# Side-chain replacements in a minibinder against ribosomal protein S18-alanine N-acetyltransferase

The target is ribosomal protein S18-alanine N-acetyltransferase from a Solirubrobacterales bacterium.

Target sequence: MPNSGSNETAETPKPDLPPADRSDGPPIRAITFADLPAVSALERRSFTSPWSPGMFVLEMSKAGSVSLAADEAGRITGYVVLTRFDLAWHLMNVAVAPEGRRRGLATRLIEAALARIPAGSPVTLEVRPSNVPAIALYESLGFRARGFRKGYYPDTGEDALVMWRGDPERAGVPAAVLGDPPPGKH

Starting binder sequence: NIVPVPELQELPEEFEALVNNPDSDPKDIIKLGRRIADNIVKKAAGGTDFEQDFKDYMEDALQMLKDAIKNGDQKGQLTVVLVLKVGTAVVAAQ

Structure prediction before any mutation:
């Protein structure tokens, strides 16, 4: 269950200031290549089909990539990867160590990544339909179910639920016509 | 008496040349990849968890190399070239 507040604070006004960091949690910063061993260790603990070292390096090398980590006194406790793919952004990967899960860290990571892309950008993701907690988290962030990709997960042959934040029409392409992204982590 | 140590950036370039040469012996590719990975791990400085994570990361990269060679996957081998170049740059910057 996400620990983001169920009572969303309406419009904290910040018109003349940089975006406020209203979190008491760990700082969120860009992933560096020096972080990749720790990121990969967390990835291996978080997923049955973890990204390879090559996948992280390739994604971080893209001009249209936002890759952020939560840094707790030199220890990586979570990360997020958001990548531009054609006219939309894809939430490719998000993971949070157990000690960060009850503090809304996944929400903070995703919000920080969304703040790094142009306002109003459409964002999409794929998630296993059985991953109810992740779906609830994404819904709380404004994602809505819009379709399925048949046989998306090669390990099980499961379909992926496709969710969108914002309007797929603003990407100029229906979700079914967007190019196939690399398999996500969900 | 002093044996020159090649620059770390030169070792990945030699590795890339082996990967791109169709006459290369797969055992030579794996051996040089192992040597580069070991040098990266040896030069990694940090706490105990960081050094172990770095070692595990390099072992994952070497397993990728072995699999790519077995499957005739040239793109996979070139991806490992990139991973080793990045690792080399990371430890050079410490």
């Amino acid at each position: 269950m996400p620990n983001s507040g169920s009572n969303e604070t309406a419009e904290t006004p910040k018109p003349d200031l940089p975006p406020a960091d209203r979190s008491d949690g760990p700082p969120i910063r860009a992933i560096t290549f020096a972080d990749l061993p720790a990121v990969s260790a967390l990835e291996r603990r978080s997923f049955t089909s973890p990204w390879s070292p090559g996948m992280f390096v390739l994604e971080m090398s893209k001009a249209g990539s936002v890759s952020l980590a939560a840094d707790e006194a030199g220890r990586i406790t979570g990360y997020v990867v958001l990548t531009r793919f054609d006219l939309a952004w894809h939430l490719m990967n998000v993971a949070v160590a157990p000690e960060g899960r009850r503090r809304g860290l996944a929400t903070r990571l995703i919000e920080a990544a969304l703040a790094r892309i142009p306002a109003g950008s459409p964002v999409t993701l794929e998630v296993r339909p059985s991953n109810v907690p992740a779906i609830a988290l994404y819904e709380s962030l404004g994602f809505r179910a819009r379709g399925f990709r048949k046989g998306y997960y090669p390990d099980t042959g499961e379909d992926a639920l496709v969710m969108w934040r914002g309007d797929p029409e603003r990407a100029g392409v229906p979700a079914a016509v967007l190019g196939d992204p690399p398999p996500g982590k969900h | 008496n002093i044996v020159p140590v090649p620059e770390l950036q030169e070792l990945p370039e030699e590795f890339e040349a082996l990967v791109n040469n169709p006459d290369s012996d797969p055992k030579d590719i794996i051996k040089l990849g192992r040597r580069i990975a070991d040098n990266i791990v040896k030069k990694a400085a940090g706490g105990t968890d960081f050094e172990q994570d770095f070692k595990d990361y390099m072992e994952d990269a070497l397993q990728m190399l072995k699999d790519a060679i077995k499957n005739g996957d040239q793109k996979g081998q070139l991806t490992v070239v990139l991973v080793l170049k990045v690792g080399t740059a990371v430890v050079a910057a410490q």

All structures and binding outcomes described here are computational predictions rather than measurements.

## Trial 1. Phe54→Trp

With Phe54→Trp, the binder is predicted to grip the target far worse than the starting design, which is the initial baseline. Phe54, in binder helix 3, rests against target Pro37. Tryptophan offers a larger aromatic surface, but the variant cannot be placed reliably on the target, so no new contacts explain the loss. The baseline is unchanged.

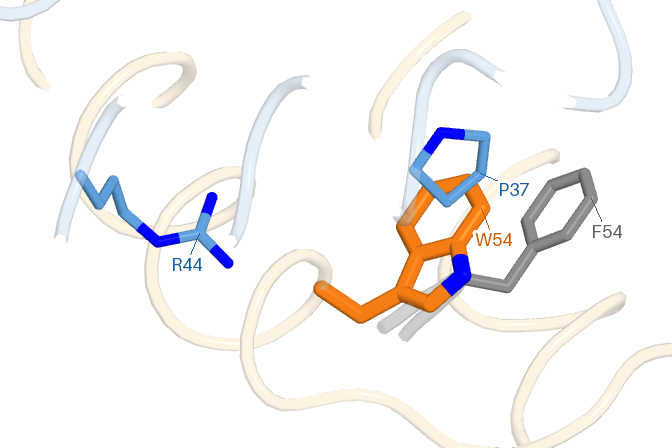
Phe54→Trp is overlaid on the earlier design's pose, with the old side chain in gray, the new one in orange, and target Pro37 and Arg44 in blue. Only one of the repeated predictions is pictured each time, with dashes for its possible hydrogen bonds; some don't hold up in repeat predictions, and the text doesn't count them.

## Trial 2. Phe54→Trp + Met64→Glu

Consider Phe54→Trp + Met64→Glu. The pair greatly helps predicted binding. Met64, also in binder helix 3, lies against target Ser52, Pro53 and Gly54, where a loop enters a helix. Glu64 instead hydrogen-bonds to Ser52 and the Gly54 backbone, while binder Trp54 reaches target Phe33 as well as Pro37. The pose shifts: binder Leu8 meets target Phe33 and binder Phe15 meets target Val57 and Leu58, while binder Val83 and Val90 leave target Pro53 and Ala34, respectively.

Only Glu64 distinguishes this variant from trial 1, so it accounts for the rescue, plausibly because a carboxylate suits the exposed hydrogen-bond donors at the start of a helix. Whether Trp54 helps alongside it is unresolved. Both replacements are carried into the new baseline.

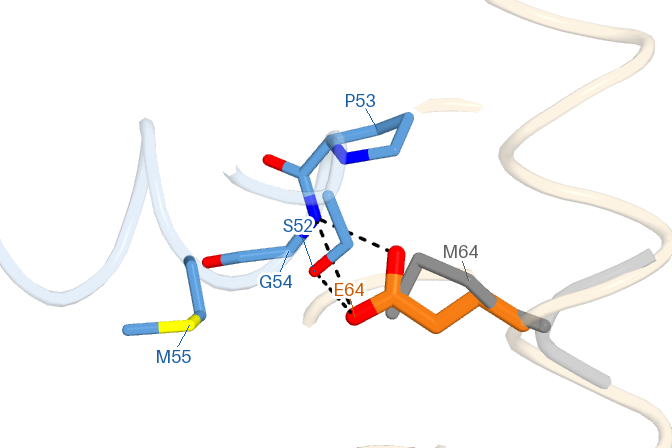
Met64→Glu is shown with target Ser52, Pro53, Gly54 and Met55.

## Trial 3. Asp53→Leu

In this model, Asp53→Leu appears to leave the binder far worse at binding the target. Asp53, in binder helix 3, touches target Pro37. Leucine might seem a natural partner for that nonpolar ring, yet the variant has no dependable bound arrangement. The position may need a short or charged side chain, although its contact does not show why. The replacement is dropped.

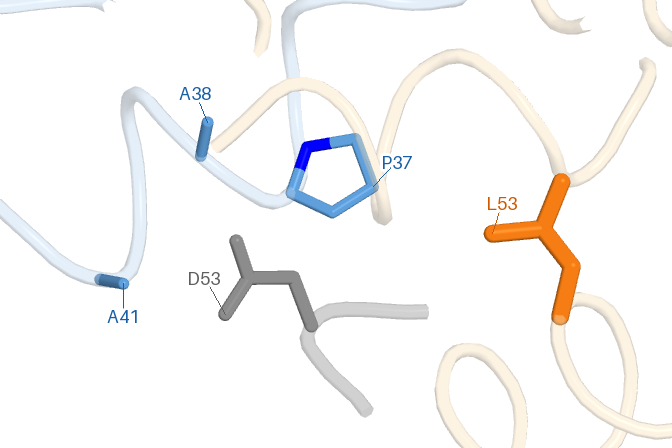
Asp53→Leu is overlaid on the earlier pose beside target Pro37, Ala38 and Ala41.

## Trial 4. Leu8→Val + Tyr57→Val

The modelled interaction of the Leu8→Val + Tyr57→Val variant loses strength against the baseline. Leu8, in binder helix 1, touches target Thr32, Phe33 and Met60, whereas Val8 makes no lasting contact. Tyr57, in binder helix 3, spans target Leu36, Pro37, Ser40 and Pro53 and hydrogen-bonds to the Pro53 backbone. Val57 keeps the nonpolar partners but loses Ser40 and the hydrogen bond.

Binder Trp54 and Val83 gain contact with target Leu36, while binder Ala61 leaves target Pro53. The shorter side chains probably cover the surface less well, but their effects cannot be separated. Neither is kept.

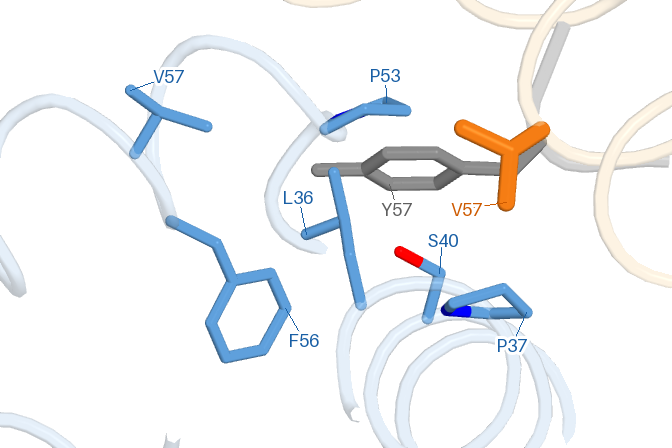
Tyr57→Val is shown with target Leu36, Pro37, Ser40, Pro53, Phe56 and Val57.

## Trial 5. Trp54→Asp + Ala61→Leu

If Trp54→Asp + Ala61→Leu is engineered into the binder, the target is expected to find it a far looser partner. In the baseline, binder Trp54 covers target Phe33 and Pro37, and Ala61, further along helix 3, sits against target Pro53. No reliable complex emerges for the variant. Aspartate would bring charge to a nonpolar patch and leucine could crowd the proline, so either may be responsible. The baseline stands.

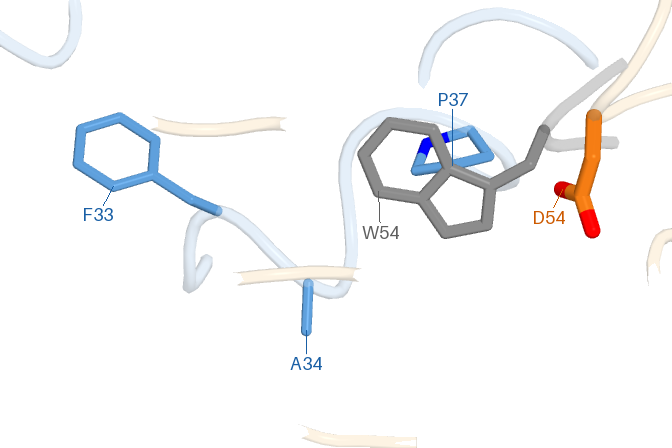
Trp54→Asp is shown with target Phe33, Ala34 and Pro37.

## Trial 6. Asp60→Ile

With Asp60→Ile, the binder's computed grip on the target is far worse. Asp60, in binder helix 3, forms a salt bridge with target Arg44 and touches Pro53. Isoleucine reaches both residues but cannot pair with the arginine's charge. The binder also shifts, separating its Leu8 from target Phe33 and its Asp53 from target Pro37, and breaking the hydrogen bond from its Tyr57. Nonpolar contact appears to be a poor substitute for the salt bridge, and Asp60 is retained.

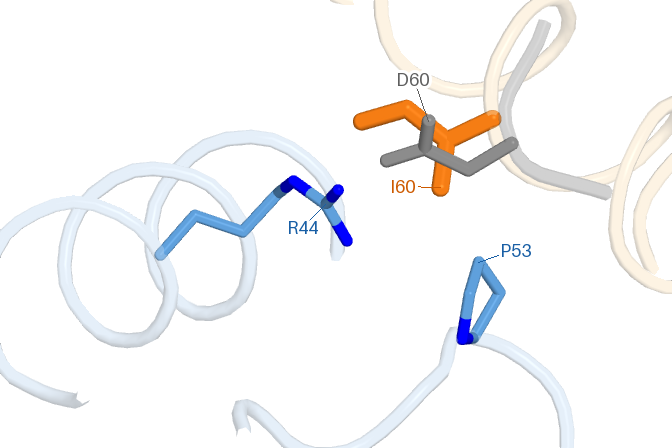
Asp60→Ile is shown with target Arg44 and Pro53.

## Trial 7. Asp60→Trp + Val80→Gln

Consider next Asp60→Trp + Val80→Gln. The combination severely hurts predicted binding. Binder Trp60 spreads over target Arg44, Pro50, Trp51, Ser52 and Pro53, but forfeits the salt bridge. In binder helix 4, Val80 only grazes target Gly54, and Gln80 similarly skims Pro53 and Gly54. Neighbouring binder Thr79 loses target Leu58.

As in trial 6, the result suggests that the charge pair matters more than broader contact, although Gln80 may share the blame. Neither replacement is carried forward.

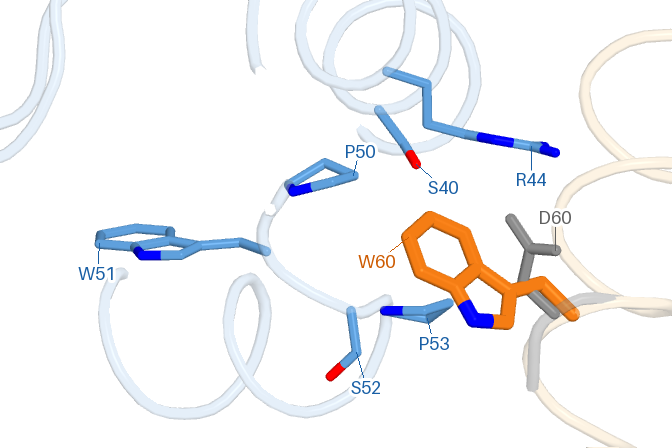
Asp60→Trp is shown with target Ser40, Arg44, Pro50, Trp51, Ser52 and Pro53.

## Trial 8. Lys75→Met + Val83→Phe

In this model, Lys75→Met + Val83→Phe appears to leave the binder much poorer at binding. Both positions lie in binder helix 4. Lys75 leans on target Leu58, whereas Met75 has no persistent partner. Val83 only brushes target Phe33, Pro53 and Val57, and Phe83 engages them fully.

The pose shifts, bringing binder Trp54, Leu82 and Val90 against target Ala34, Val57 and Phe33, respectively. Binder Leu8 loses target Phe33, and binder Phe15 loses target Val57 and Leu58. The bulky ring may force a less favorable fit, but this trial does not isolate it. The baseline is unchanged.

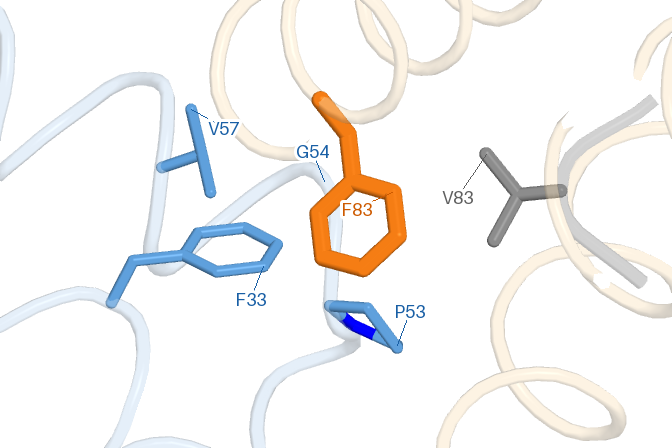
Val83→Phe is shown with target Phe33, Pro53, Gly54 and Val57, with the old binder overlaid on the new pose.

## Trial 9. Ala61→Tyr

The predicted interaction of the Ala61→Tyr variant loses a great deal of strength against the baseline. The methyl group of binder Ala61 lies directly against target Pro53, and with tyrosine there the binder finds no convincing placement. A likely reason is lack of room, which would also fit the Leu61 variant in trial 5. Alanine is retained.

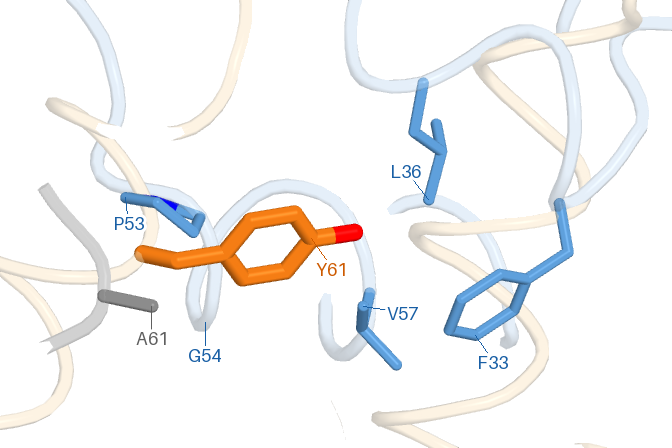
Ala61→Tyr is overlaid on the earlier pose among target Phe33, Leu36, Pro53, Gly54 and Val57.

## Trial 10. Glu7→Gln

If Glu7→Gln is introduced, the binder is expected to become a far looser partner. Glu7, in binder helix 1, makes only glancing contact with target Thr32, and Gln7 makes none consistently. The replacement removes a charge with little change in size, yet the binder adopts a different pose. The local contacts do not explain so large an effect. Glu7 stays.

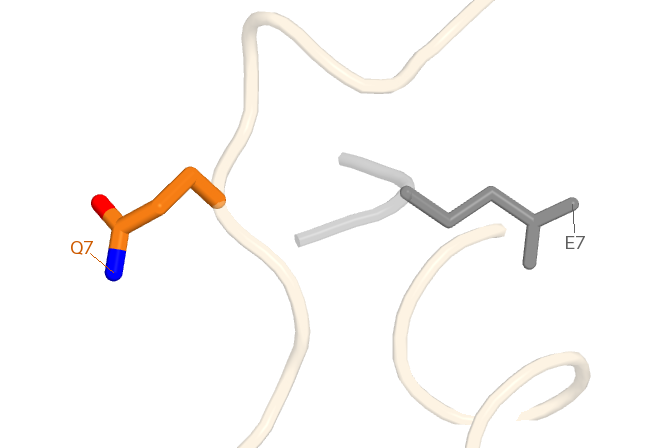
Glu7→Gln is shown with the old binder overlaid on the new pose and no target residue near enough to draw.

## Trial 11. Ala61→Gly + Glu64→Ser

With Ala61→Gly + Glu64→Ser, the binder is predicted to hold the target far less well. Its bound position is uncertain, so only the baseline contacts offer guidance. Glycine removes the methyl group that meets target Pro53 and tends to destabilize helices. Serine is uncharged and may be too short to reproduce the hydrogen bonds to target Ser52 and Gly54. Either could contribute, and both are discarded.

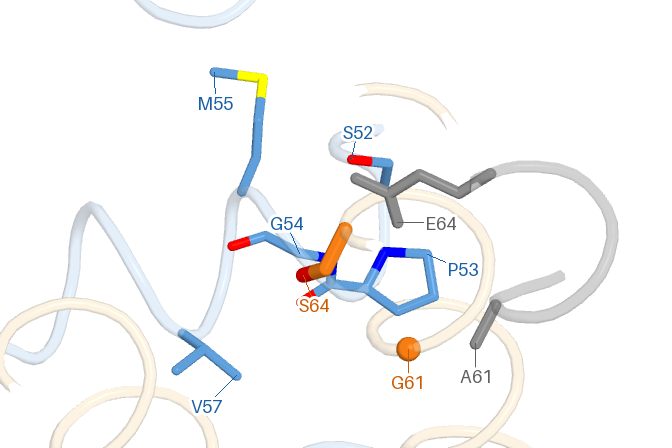
Ala61→Gly + Glu64→Ser is overlaid on the earlier pose beside target Ser52, Pro53, Gly54, Met55 and Val57.

## Trial 12. Lys75→Ile

Consider now Lys75→Ile. It helps predicted binding. Binder Lys75 touches target Leu58, but Ile75 has no stable contact with the target, so the benefit is probably indirect. The pose shifts to engage more of binder helix 4: Leu82 meets target Val57, and Val83 meets target Pro53 and Val57. In exchange, binder Leu8 gives up target Phe33, and binder Phe15 gives up target Val57 and Leu58.

Closer nonpolar packing along helix 4 may outweigh these losses. The same losses occur in trial 8, so they are unlikely to explain that result by themselves. Ile75 joins Trp54 and Glu64 in the new baseline.

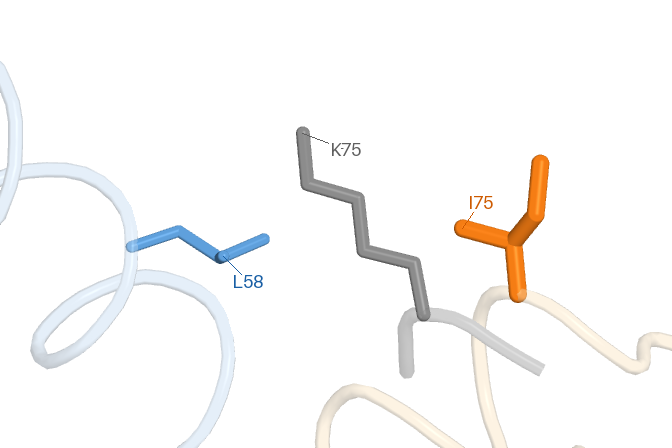
Lys75→Ile is shown with target Leu58.

## Trial 13. Val86→Ala

In this model, Val86→Ala appears to leave the binder neither appreciably better nor worse at binding. Val86, in binder helix 4, rests on target Phe33, and alanine preserves that contact, although binder Leu82 loses target Val57. A small nonpolar side chain therefore seems sufficient here. With no clear gain, the baseline keeps Val86.

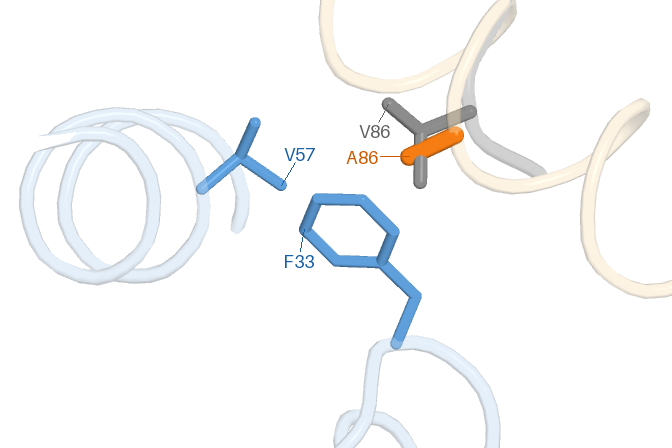
Val86→Ala is shown with target Phe33 and Val57.

## Trial 14. Phe50→Gln + Tyr57→Phe

The computed interaction of the Phe50→Gln + Tyr57→Phe variant roughly keeps the strength of the baseline. Phe50, in binder helix 3, scarcely reaches target Gly74, and Gln50 has no regular partner. Binder Phe57 covers target Leu36, Pro37, Ser40 and Pro53 just as tyrosine does. Binder Glu64 loses its packing against target Ser52 but keeps its hydrogen bonds.

Unless the replacements offset each other, position 50 is permissive and the hydroxyl at position 57 is dispensable. The baseline is retained.

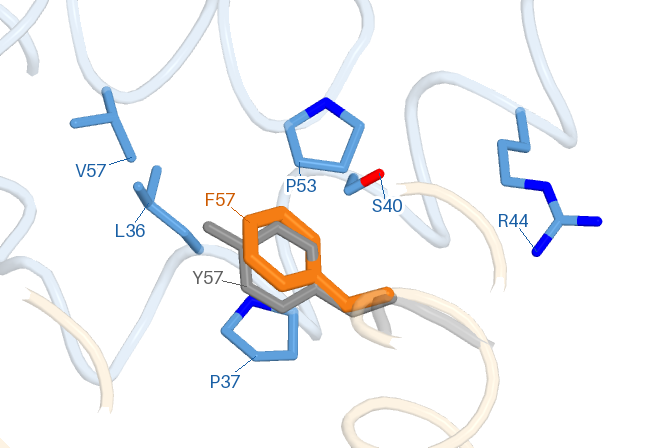
Tyr57→Phe is shown with target Leu36, Pro37, Ser40, Arg44, Pro53 and Val57.

## Trial 15. Asp60→Asn + Glu64→Tyr

If Asp60→Asn + Glu64→Tyr is built into the binder, the target is predicted to find it a much looser partner. The variant yields no trustworthy pose. Asparagine resembles aspartate in shape but cannot form the salt bridge with target Arg44, and tyrosine puts a bulky ring where glutamate bonds to target Ser52 and Gly54. Losing both carboxylates plausibly removes the binder's polar anchoring, though their separate contributions are unknown. Neither replacement is kept.

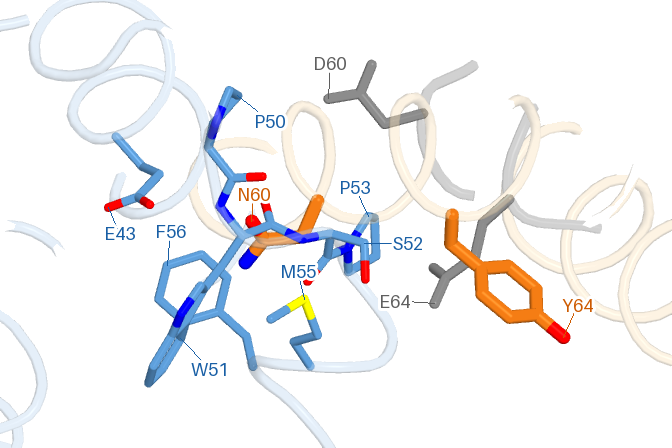
Asp60→Asn + Glu64→Tyr is overlaid on the earlier pose near target Glu43, Pro50, Trp51, Ser52, Pro53, Met55 and Phe56.

## Final design and target preferences

The best design overall is that of trial 12, carrying Phe54→Trp + Met64→Glu + Lys75→Ile. It is predicted to bind far better than the starting design, and its interface is modelled with confidence.

Final binder sequence: NIVPVPELQELPEEFEALVNNPDSDPKDIIKLGRRIADNIVKKAAGGTDFEQDWKDYMEDALQELKDAIKNGDQIGQLTVVLVLKVGTAVVAAQ

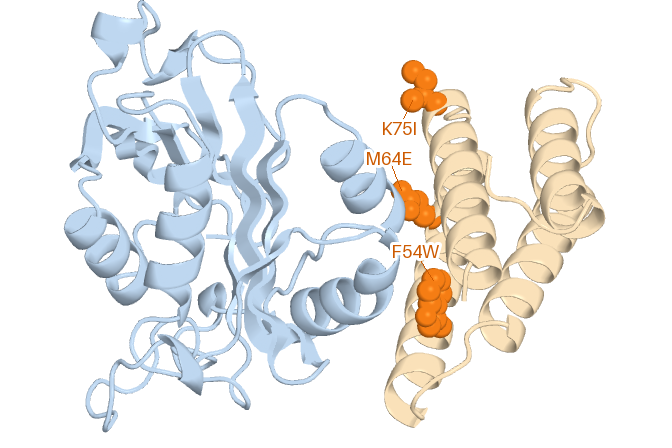
The final complex is shown with the target in pale blue, the binder in pale orange and the side chains that differ from the start as orange spheres.

The predictions favor a binder whose helix 3 combines acidic anchors with close packing. Binder Asp56 and Asp60 pair with target Arg44, and binder Glu64 hydrogen-bonds to target Ser52 and Gly54. An aromatic ring at binder position 57, either tyrosine or phenylalanine, spans target Leu36, Pro37, Ser40 and Pro53. Binder Asp53 and Trp54 meet target Pro37, with tryptophan succeeding only alongside Glu64, and the small binder Ala61 fits against target Pro53.

On binder helix 4, the predictions favor modest, mostly nonpolar side chains. Thr79, Leu82 and Val83 cover target Pro53, Gly54, Val57 and Leu58, while binder Val86 and Val90 cover target Phe33 and Ala34. Alanine suffices at binder position 86, and isoleucine is preferred to lysine at 75.

They disfavor removing the charge at binder positions 7, 53 or 60 and placing a bulky residue at 61. Evidence from paired replacements also cautions against aspartate at 54, valine at 8 and 57, serine or tyrosine at 64, and phenylalanine at 83.